An arginine projected from a helix at the binding site of the target, an EthD domain-containing protein from Actinomycetes. A short loop led from that helix into a strand bearing glutamates, and a nanobody (VHH) was set against this surface.

Target sequence: MTRSVLAVLARAVPGRLEEFRRWYDEVHIPELRSRYPEIVEVERHDVAKPTVDGVPEADGAPPGPDSVAIYLVEGSASDLWSRMSTDRTLSTSKAFDYSSVRVICGSG

Starting nanobody: QVQLQESGGGLVQPGGSLRLSCTASESVSSIQVEGWYRQISGKERELVARIDIALDKIDYSDSVKGRFTITRDNTKNTVYLQMNSLKRGDTAVYYCNAGVWTSGRWRRIWGQGTQVTVSS

In silico complex, binder last:
């Protein structure tokens, strides 16, 4: 079986970071691994405040992500993302800024 | 090393019953046996039944609803699949599934599989 990596970067709605983290870890990831048996590993990390070459992000730039979720996938990460992103049976959260989502699909 | 121990498979006539069980080799809180999948010859592995404790939810595939019942004994980290009214189409290798938590990472593990054959 071909293995790939899906990384999902996302941001919390301002002021709701702890609610976002709890929902992600306690509801979202469990739902995903239950629905998608091709997910063989999952880890999620809080994102540290990044700097570029020691310089803080410029004023007016879009906020960076608060979270990176990494999925090891048996099969195609892009196919998995297509199914996840259109799955209307998954729970949602008001603490999750859906406009912030960025996705990276890597082959292993 | 955690391993899943499956039992209860075998040969049965149509309309018969079997009870599968799946137990983790170690009874530790970081391991949760979650349910059953099956692989019918020539097809991809498919969900049969799952208990998701975090979501307080039991899922069955449409092909087994009303005939199969999944239950969990948390004190033994064991999941059972009661299979009633078996049909020839239920012939498959049945795999139990568990999740293991290590250092903030969830990993899926599978049993070795147990054969269920429904034949007259």
């Amino acid at each position: 079986m071909t293995r790939s990596v899906l990384a999902v970067l996302a941001r919390a709605v301002p002021g709701r970071l702890e609610e976002f983290r709890r929902w992600y870890d306690e509801v979202h990831i469990p739902e995903l691994r239950s629905r998608y048996p091709e997910i063989v590993e999952v880890e999620r990390h809080d994102v540290a405040k990044p700097t570029v070459d020691g310089v803080p992000e410029a004023d007016g730039a879009p906020p960076g992500p608060d979270s990176v979720a990494i999925y090891l996938v048996e099969g195609s990460a892009s196919d998995l993302w297509s199914r996840m992103s259109t799955d209307r049976t998954l729970s949602t959260s008001k603490a999750f800024d859906y406009s912030s989502v960025r996705v990276i699909c890597g082959s292993g | 090393q955690v391993q899943l121990q499956e039992s209860g498979g075998g040969l049965v006539q149509p309309g018969g019953s079997l009870r599968l069980s799946c137990t983790a080799s170690e009874s530790v809180s970081s391991i949760q046996v979650e349910g059953w999948y099956r692989q019918i010859s020539g097809k991809e592995r498919e969900l049969v039944a799952r208990i998701d404790i975090a979501l307080d939810k039991i899922d069955y595939s449409d092909s087994v609803k009303g005939r199969f019942t999944i239950t969990r004994d948390n004190t033994k980290n064991t999941v059972y699949l009661q299979m009633n009214s078996l049909k020839r189409g239920d012939t498959a290798v049945y795999y139990c599934n568990a999740g293991v938590w290590t250092s903030g990472r969830w990993r899926r593990i599978w049993g070795q599989g147990t054969q269920v054959t429904v034949s007259s």

Numbering ran sequentially along each chain, with no antibody scheme. The structures and binding effects, however believable, were all computed and never measured. Each variant was made from the best design so far, called the parent, and compared with it.

The first variant combined L55->I in CDR2 with R108->H in CDR3. L55 had packed on the target's V27 and E31. R108 had hydrogen-bonded to the target backbone at R33, P37 and I39, rested against P37 and V40, and paired its own backbone with V40. The changes yielded a binder predicted to grip far less firmly than the parent, with no reliable pose. Histidine may have been unable to reach the same backbone oxygens, though neither change was tested alone.

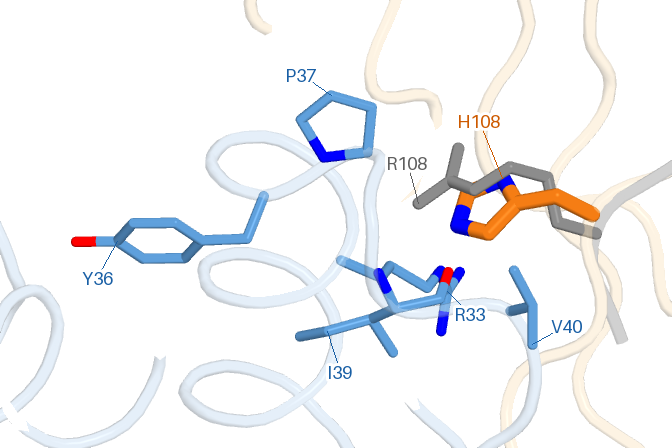
R108->H laid onto the parent's pose near the target's R33, P37, I39 and V40, with the old side chain gray, the new one orange and target residues blue. Here and below, any dashes link polar atoms that lie close in one sampled model; only those that persist from model to model count as bonds in the text.

L55->Y came with R105->Y, replacing the leucine beside the target's V27 and E31 and a CDR3 arginine that formed a salt bridge with E41 and lay against E43. With both in place, the modelled binder fell far short of the parent and could not be placed with confidence. Lost charge pairing or added bulk could have been responsible.

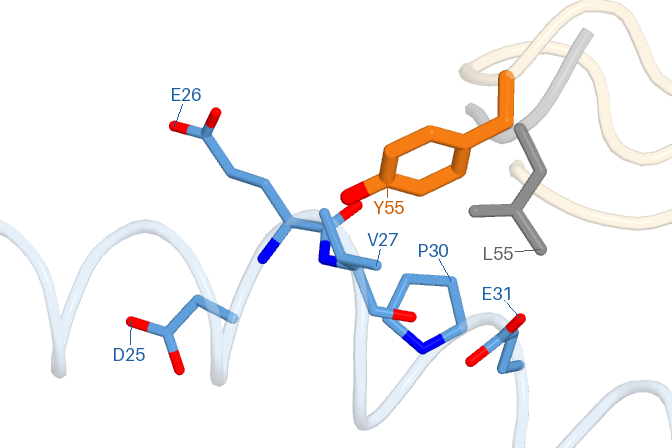
L55->Y laid onto the parent's pose near the target's V27, P30 and E31.

G104->L and R108->P altered a CDR3 glycine that only grazed the target's V42 and E43, and the arginine bonded to its loop. Under these changes, predicted affinity dropped steeply, and no dependable pose emerged. Proline lacks a backbone NH and could have disrupted the pairing with V40, although the leucine may also have contributed.

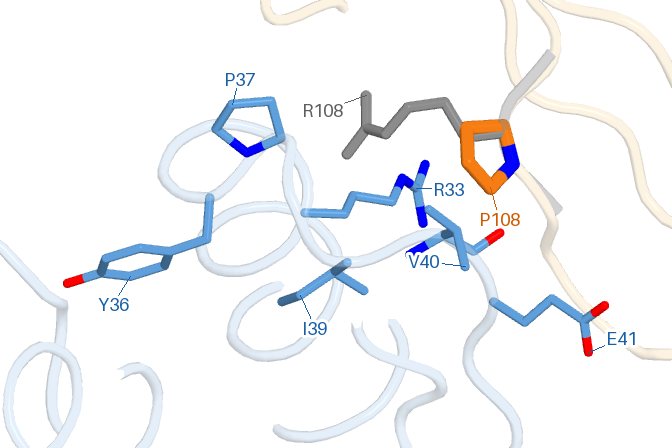
R108->P laid onto the parent's pose near the target's R33, P37, I39 and V40.

A54->V enlarged a CDR2 residue resting on the target's P30, while R108->K exchanged the loop-binding arginine for lysine. The resulting binder was predicted to hold much less firmly, and its placement was uncertain. Keeping the positive charge did not suffice in this pair, perhaps because lysine offers a different hydrogen-bond geometry or because valine crowded P30.

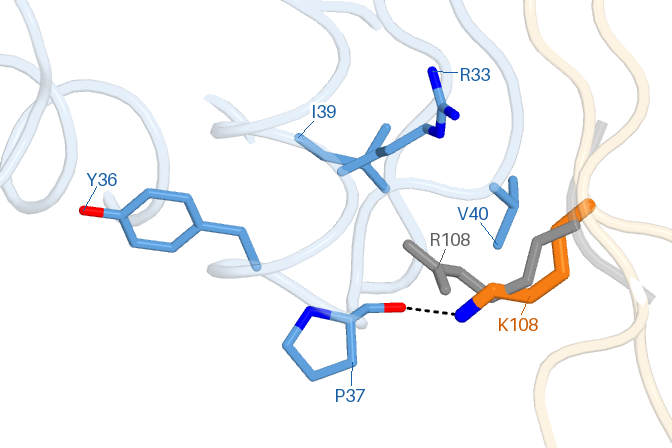
R108->K beside the target's R33, P37, I39 and V40.

E34->D shortened the CDR1 side chain that formed a salt bridge with the target's R33. With aspartate in place, the binder was predicted to underperform the parent and lacked a trustworthy pose. The charge was the same, so shorter reach was the likely difficulty.

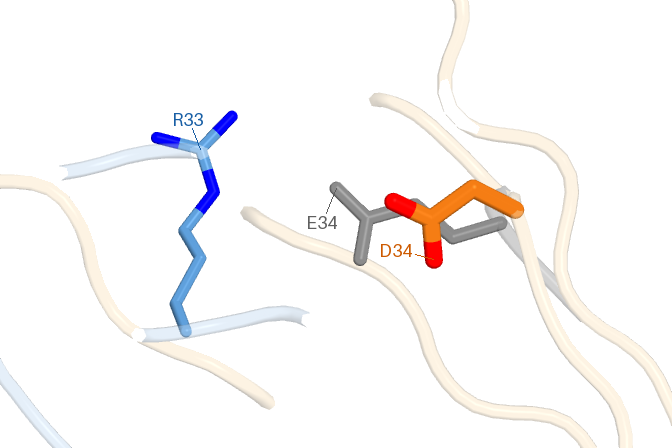
E34->D laid onto the parent's pose near the target's R33.

R108->L, on its own, replaced the side chain bonded to the target backbone at R33, P37 and I39. Computed affinity moved sharply downward, with no settled binding position. Leucine cannot donate side-chain hydrogen bonds, which probably left those backbone oxygens without a partner.

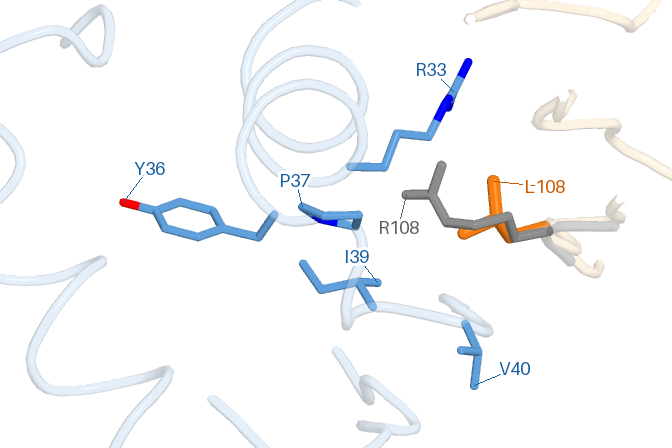
R108->L laid onto the parent's pose near the target's R33, P37, I39 and V40.

W101->R replaced a CDR3 tryptophan that just brushed the target's R33. It yielded a binder predicted to grip more firmly, and this became the parent. The new arginine sat near the like charge of R33, so its contacts did not explain the gain.

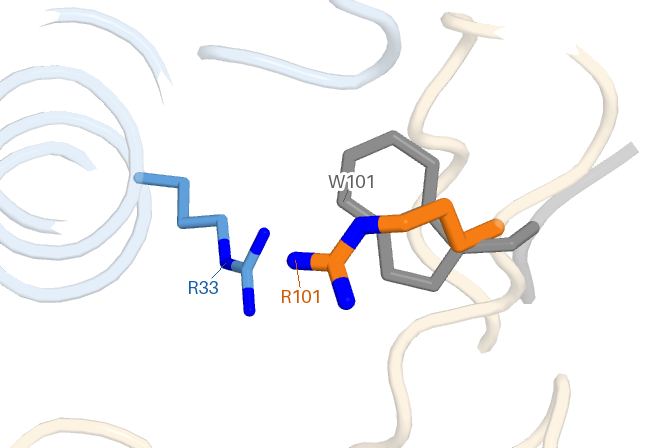
W101->R beside the target's R33.

R108->N put a short, neutral amide where arginine had bonded to the target backbone at R33, P37 and I39. With it in place, the binder was predicted to trail the parent badly, and its pose was unresolved. Asparagine can donate hydrogen bonds, but in this parent it apparently could not hold the loop in place of the longer arginine.

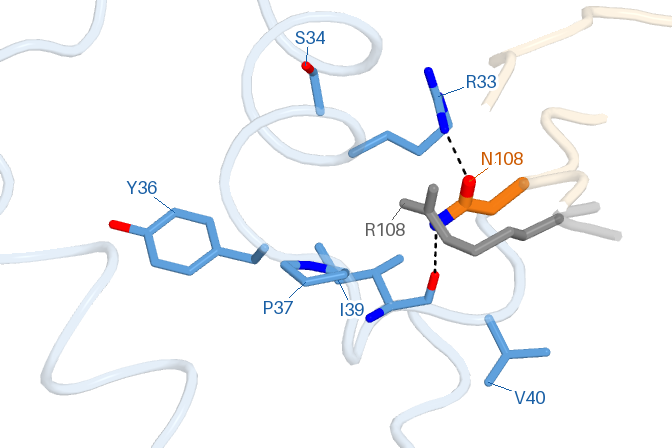
R108->N beside the target's R33, P37, I39 and V40.

R105->D and R107->N changed the CDR3 arginines facing the target's strand. R105 by then formed salt bridges with E41 and E43, and R107 lay against E41. Under the pair, predicted affinity fell a long way, and no convincing pose was found. Aspartate would be expected to repel the glutamates, but its effect was not separated from that of the asparagine.

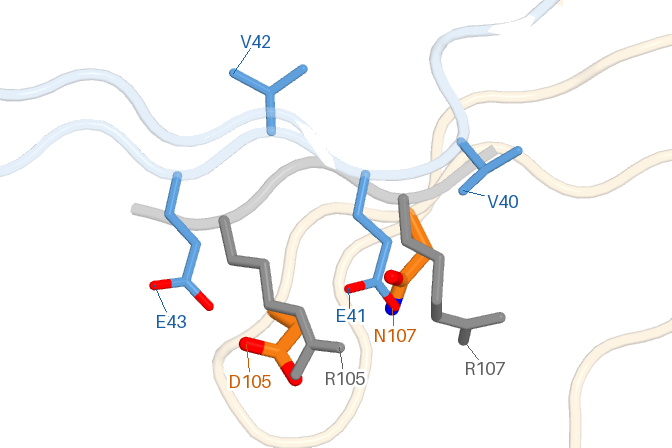
R105->D and R107->N laid onto the parent's pose near the target's E41, V42 and E43.

R105->N with R108->L altered both the partner of the target's E41 and E43 and the side chain bonded to its loop. This gave a far weaker predicted grip and no credible placement. The leucine had been very costly alone in the starting design, so little could be concluded about N105.

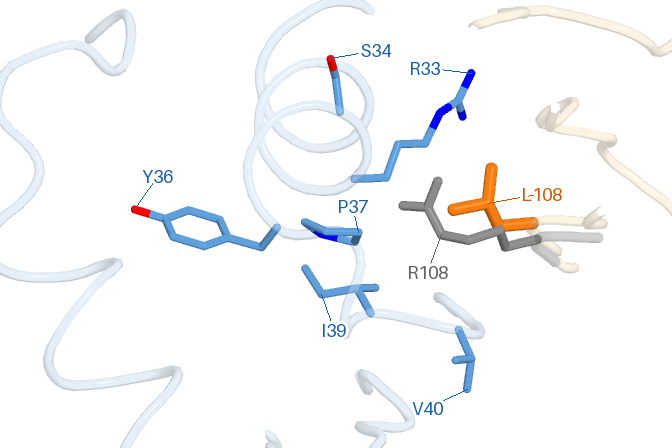
R108->L laid onto the parent's pose near the target's R33, P37, I39 and V40.

R107->N was then made alone, at the residue packed against the target's E41. The modelled binder performed far below the parent and had no assured pose. Although R107 had shown no salt bridge, its long side chain and positive charge probably suited this acidic strand.

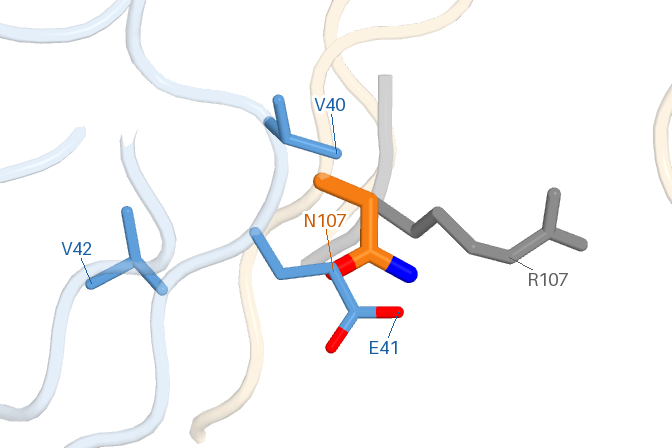
R107->N beside the target's V40, E41 and V42.

T102->R and G104->N changed a CDR3 threonine with no lasting target contact and the glycine that skimmed the target's V42, E43 and R44. Under these changes, predicted affinity moved upward, and both passed into the new parent. R102 also made no lasting contact, but N104 paired backbones with the target's R44 and used its side chain to bond to the R44 backbone and to H45. Meanwhile, the binder's R50 lost a hydrogen bond to S34, L55 its packing on V27, and R105 its salt bridge with E41. Longer pairing along the strand plausibly outweighed these losses, though the changes were not tested separately.

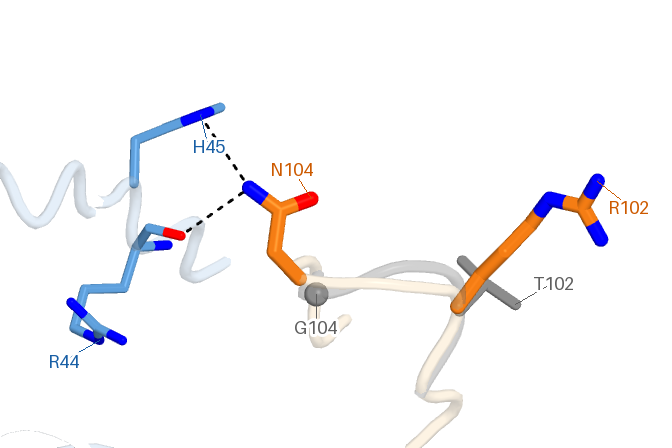
G104->N and T102->R, shown with the target's R44 and H45.

R50->D and W106->E introduced acids in CDR2 and CDR3. R50 had leaned on the target's S34, while W106 had packed on R33 and V42 and paired backbones with V42. The binder was predicted to grip far more weakly, without a reliable pose. Losing the broad indole surface and adding negative charge near an acidic strand were plausible causes, but R50->D could have shared the blame.

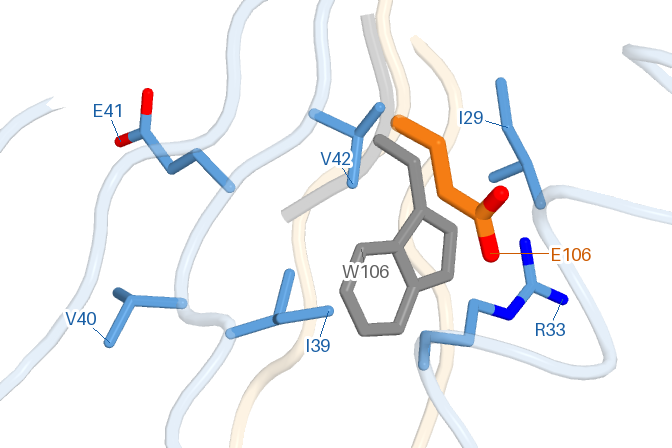
W106->E laid onto the parent's pose near the target's I29, R33 and V42.

R108->N was tried again on the current parent, where the arginine still bonded to the target backbone at R33, P37 and I39. With it in place, the binder was predicted to outbind the parent and replaced it. N108 kept the backbone bonds to R33, I39 and V40 and packed on R33. The binder's Q32 and the backbone of its V100 gained hydrogen bonds to the target's R33, and R101 formed a salt bridge with D25. The binder's E34 lost its bridge to R33, and N104 its bond to H45. Only R102 and N104 distinguished this variant from the earlier R108->N, so the extended strand pairing may have let the interface settle around a shorter side chain.

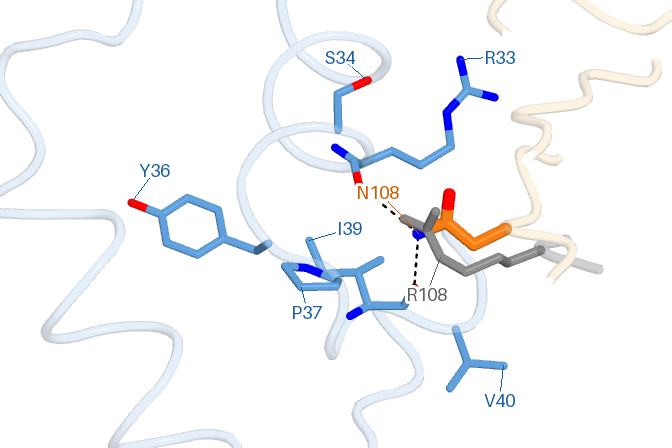
R108->N beside the target's R33, P37, I39 and V40.

R101->Y replaced the arginine now paired with the target's D25. Computed affinity moved far downward, and the pose became uncertain. Tyrosine could not supply the positive charge that this aspartate seemed to call for.

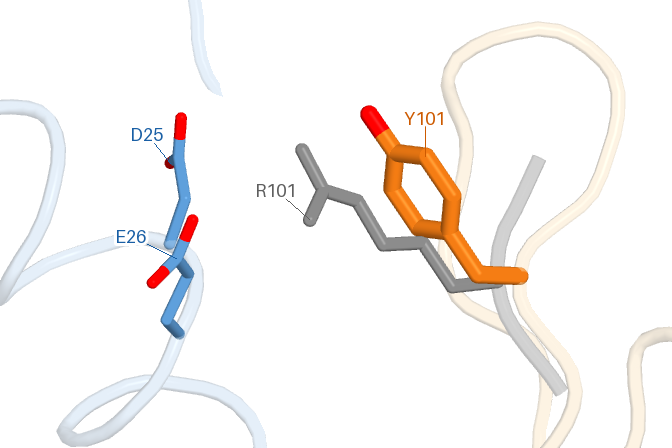
R101->Y laid onto the parent's pose near the target's D25 and E26.

N104->V and N108->I swapped in branched hydrocarbons for the asparagines bonded to the target backbone, at R44 and at R33 and I39 respectively. They yielded a much weaker predicted binder with no dependable placement. Neither new side chain could form hydrogen bonds, a likely cause, though the loss could not be divided between them.

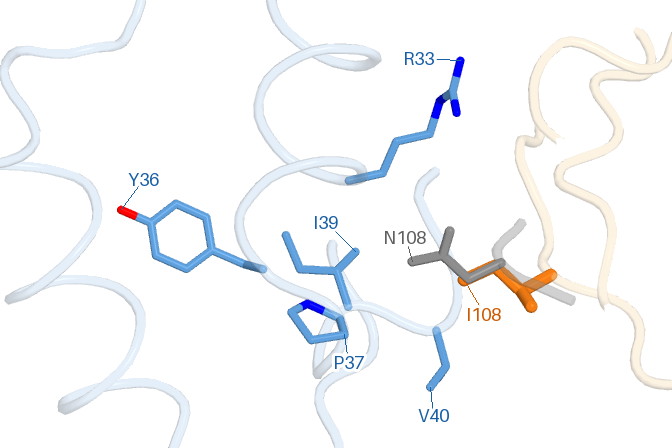
N108->I beside the target's R33, I39 and V40.

R50->K changed the CDR2 residue resting on the target's S34, and R102->T restored threonine at a position with no persistent contact. With both in place, the binder was predicted to outperform the parent, and both were carried forward. K50 hydrogen-bonded to S34, T102 stayed clear of the target, and W106 stopped packing on R33. The lysine's bond may have helped, but its share of the gain was not isolated.

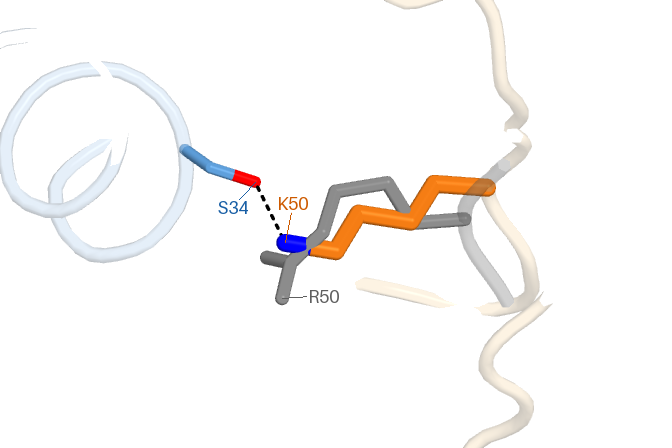
R50->K beside the target's S34.

R101->T put a small polar residue in place of the partner of the target's D25. Under this change, predicted affinity sank steeply, and no clear pose remained. Since a large and a small neutral residue had both fared poorly here, the lost charge was the likeliest reason.

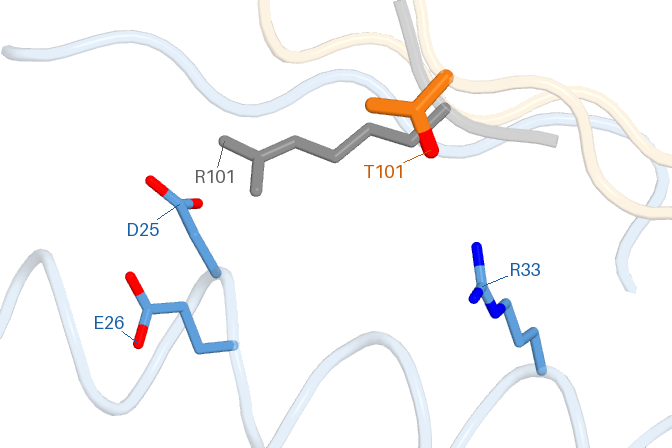
R101->T beside the target's D25, E26 and R33.

The binder's V33->A trimmed a CDR1 residue in only glancing contact with the target's R33. It yielded a binder predicted to grip about as firmly as the parent, which was retained. Alanine made similarly slight contact, while the binder's Y37 gained a hydrogen bond to the target's S34 and K50 packed against that serine. The position appeared to contribute little.

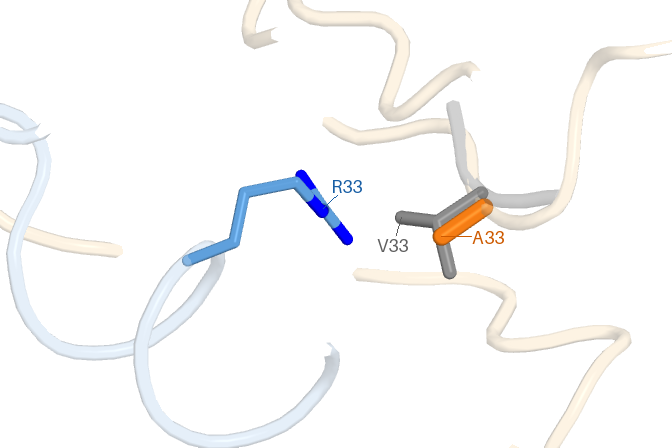
The binder's V33->A beside the target's R33.

The best design overall carried R50->K, W101->R, G104->N and R108->N. It was predicted to bind far better than the starting nanobody, with a confidently modelled interface.

Final nanobody: QVQLQESGGGLVQPGGSLRLSCTASESVSSIQVEGWYRQISGKERELVAKIDIALDKIDYSDSVKGRFTITRDNTKNTVYLQMNSLKRGDTAVYYCNAGVRTSNRWRNIWGQGTQVTVSS

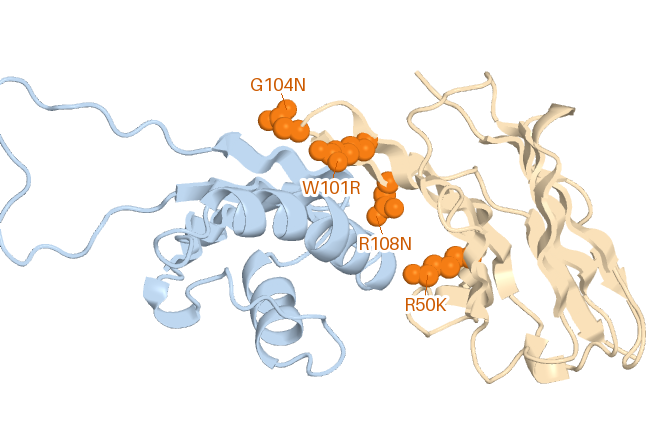
The whole final complex, with the target pale blue, the binder pale orange and side chains that differ from the start as orange spheres.

Against this target, the predictions favored a CDR3 laid along the strand, with binder positions 104, 106 and 108 pairing backbones with the target's R44, V42 and V40. Asparagine suited 104, where it also bonded to the R44 backbone. Position 108 called for a hydrogen-bond donor toward the backbone of R33 and I39: arginine at first, and asparagine only once the parent had the longer strand pairing. Arginines at 101, 105 and 107 faced the target's acids, bridging to D25, bridging to E41 and E43, and packing on E41, respectively. The large aromatic W106 covered D25, I29, V42 and R44. Outside CDR3, K50 and the framework Y37 bonded to the target's S34, while Y37 and W110 packed on its P37.

The predictions argued against nonpolar side chains at 108, against removing the charge at 101 once it paired with D25, and against replacing R107 with a short neutral residue. Acids at 105 or 106 also looked unpromising, although they were tested only alongside other changes.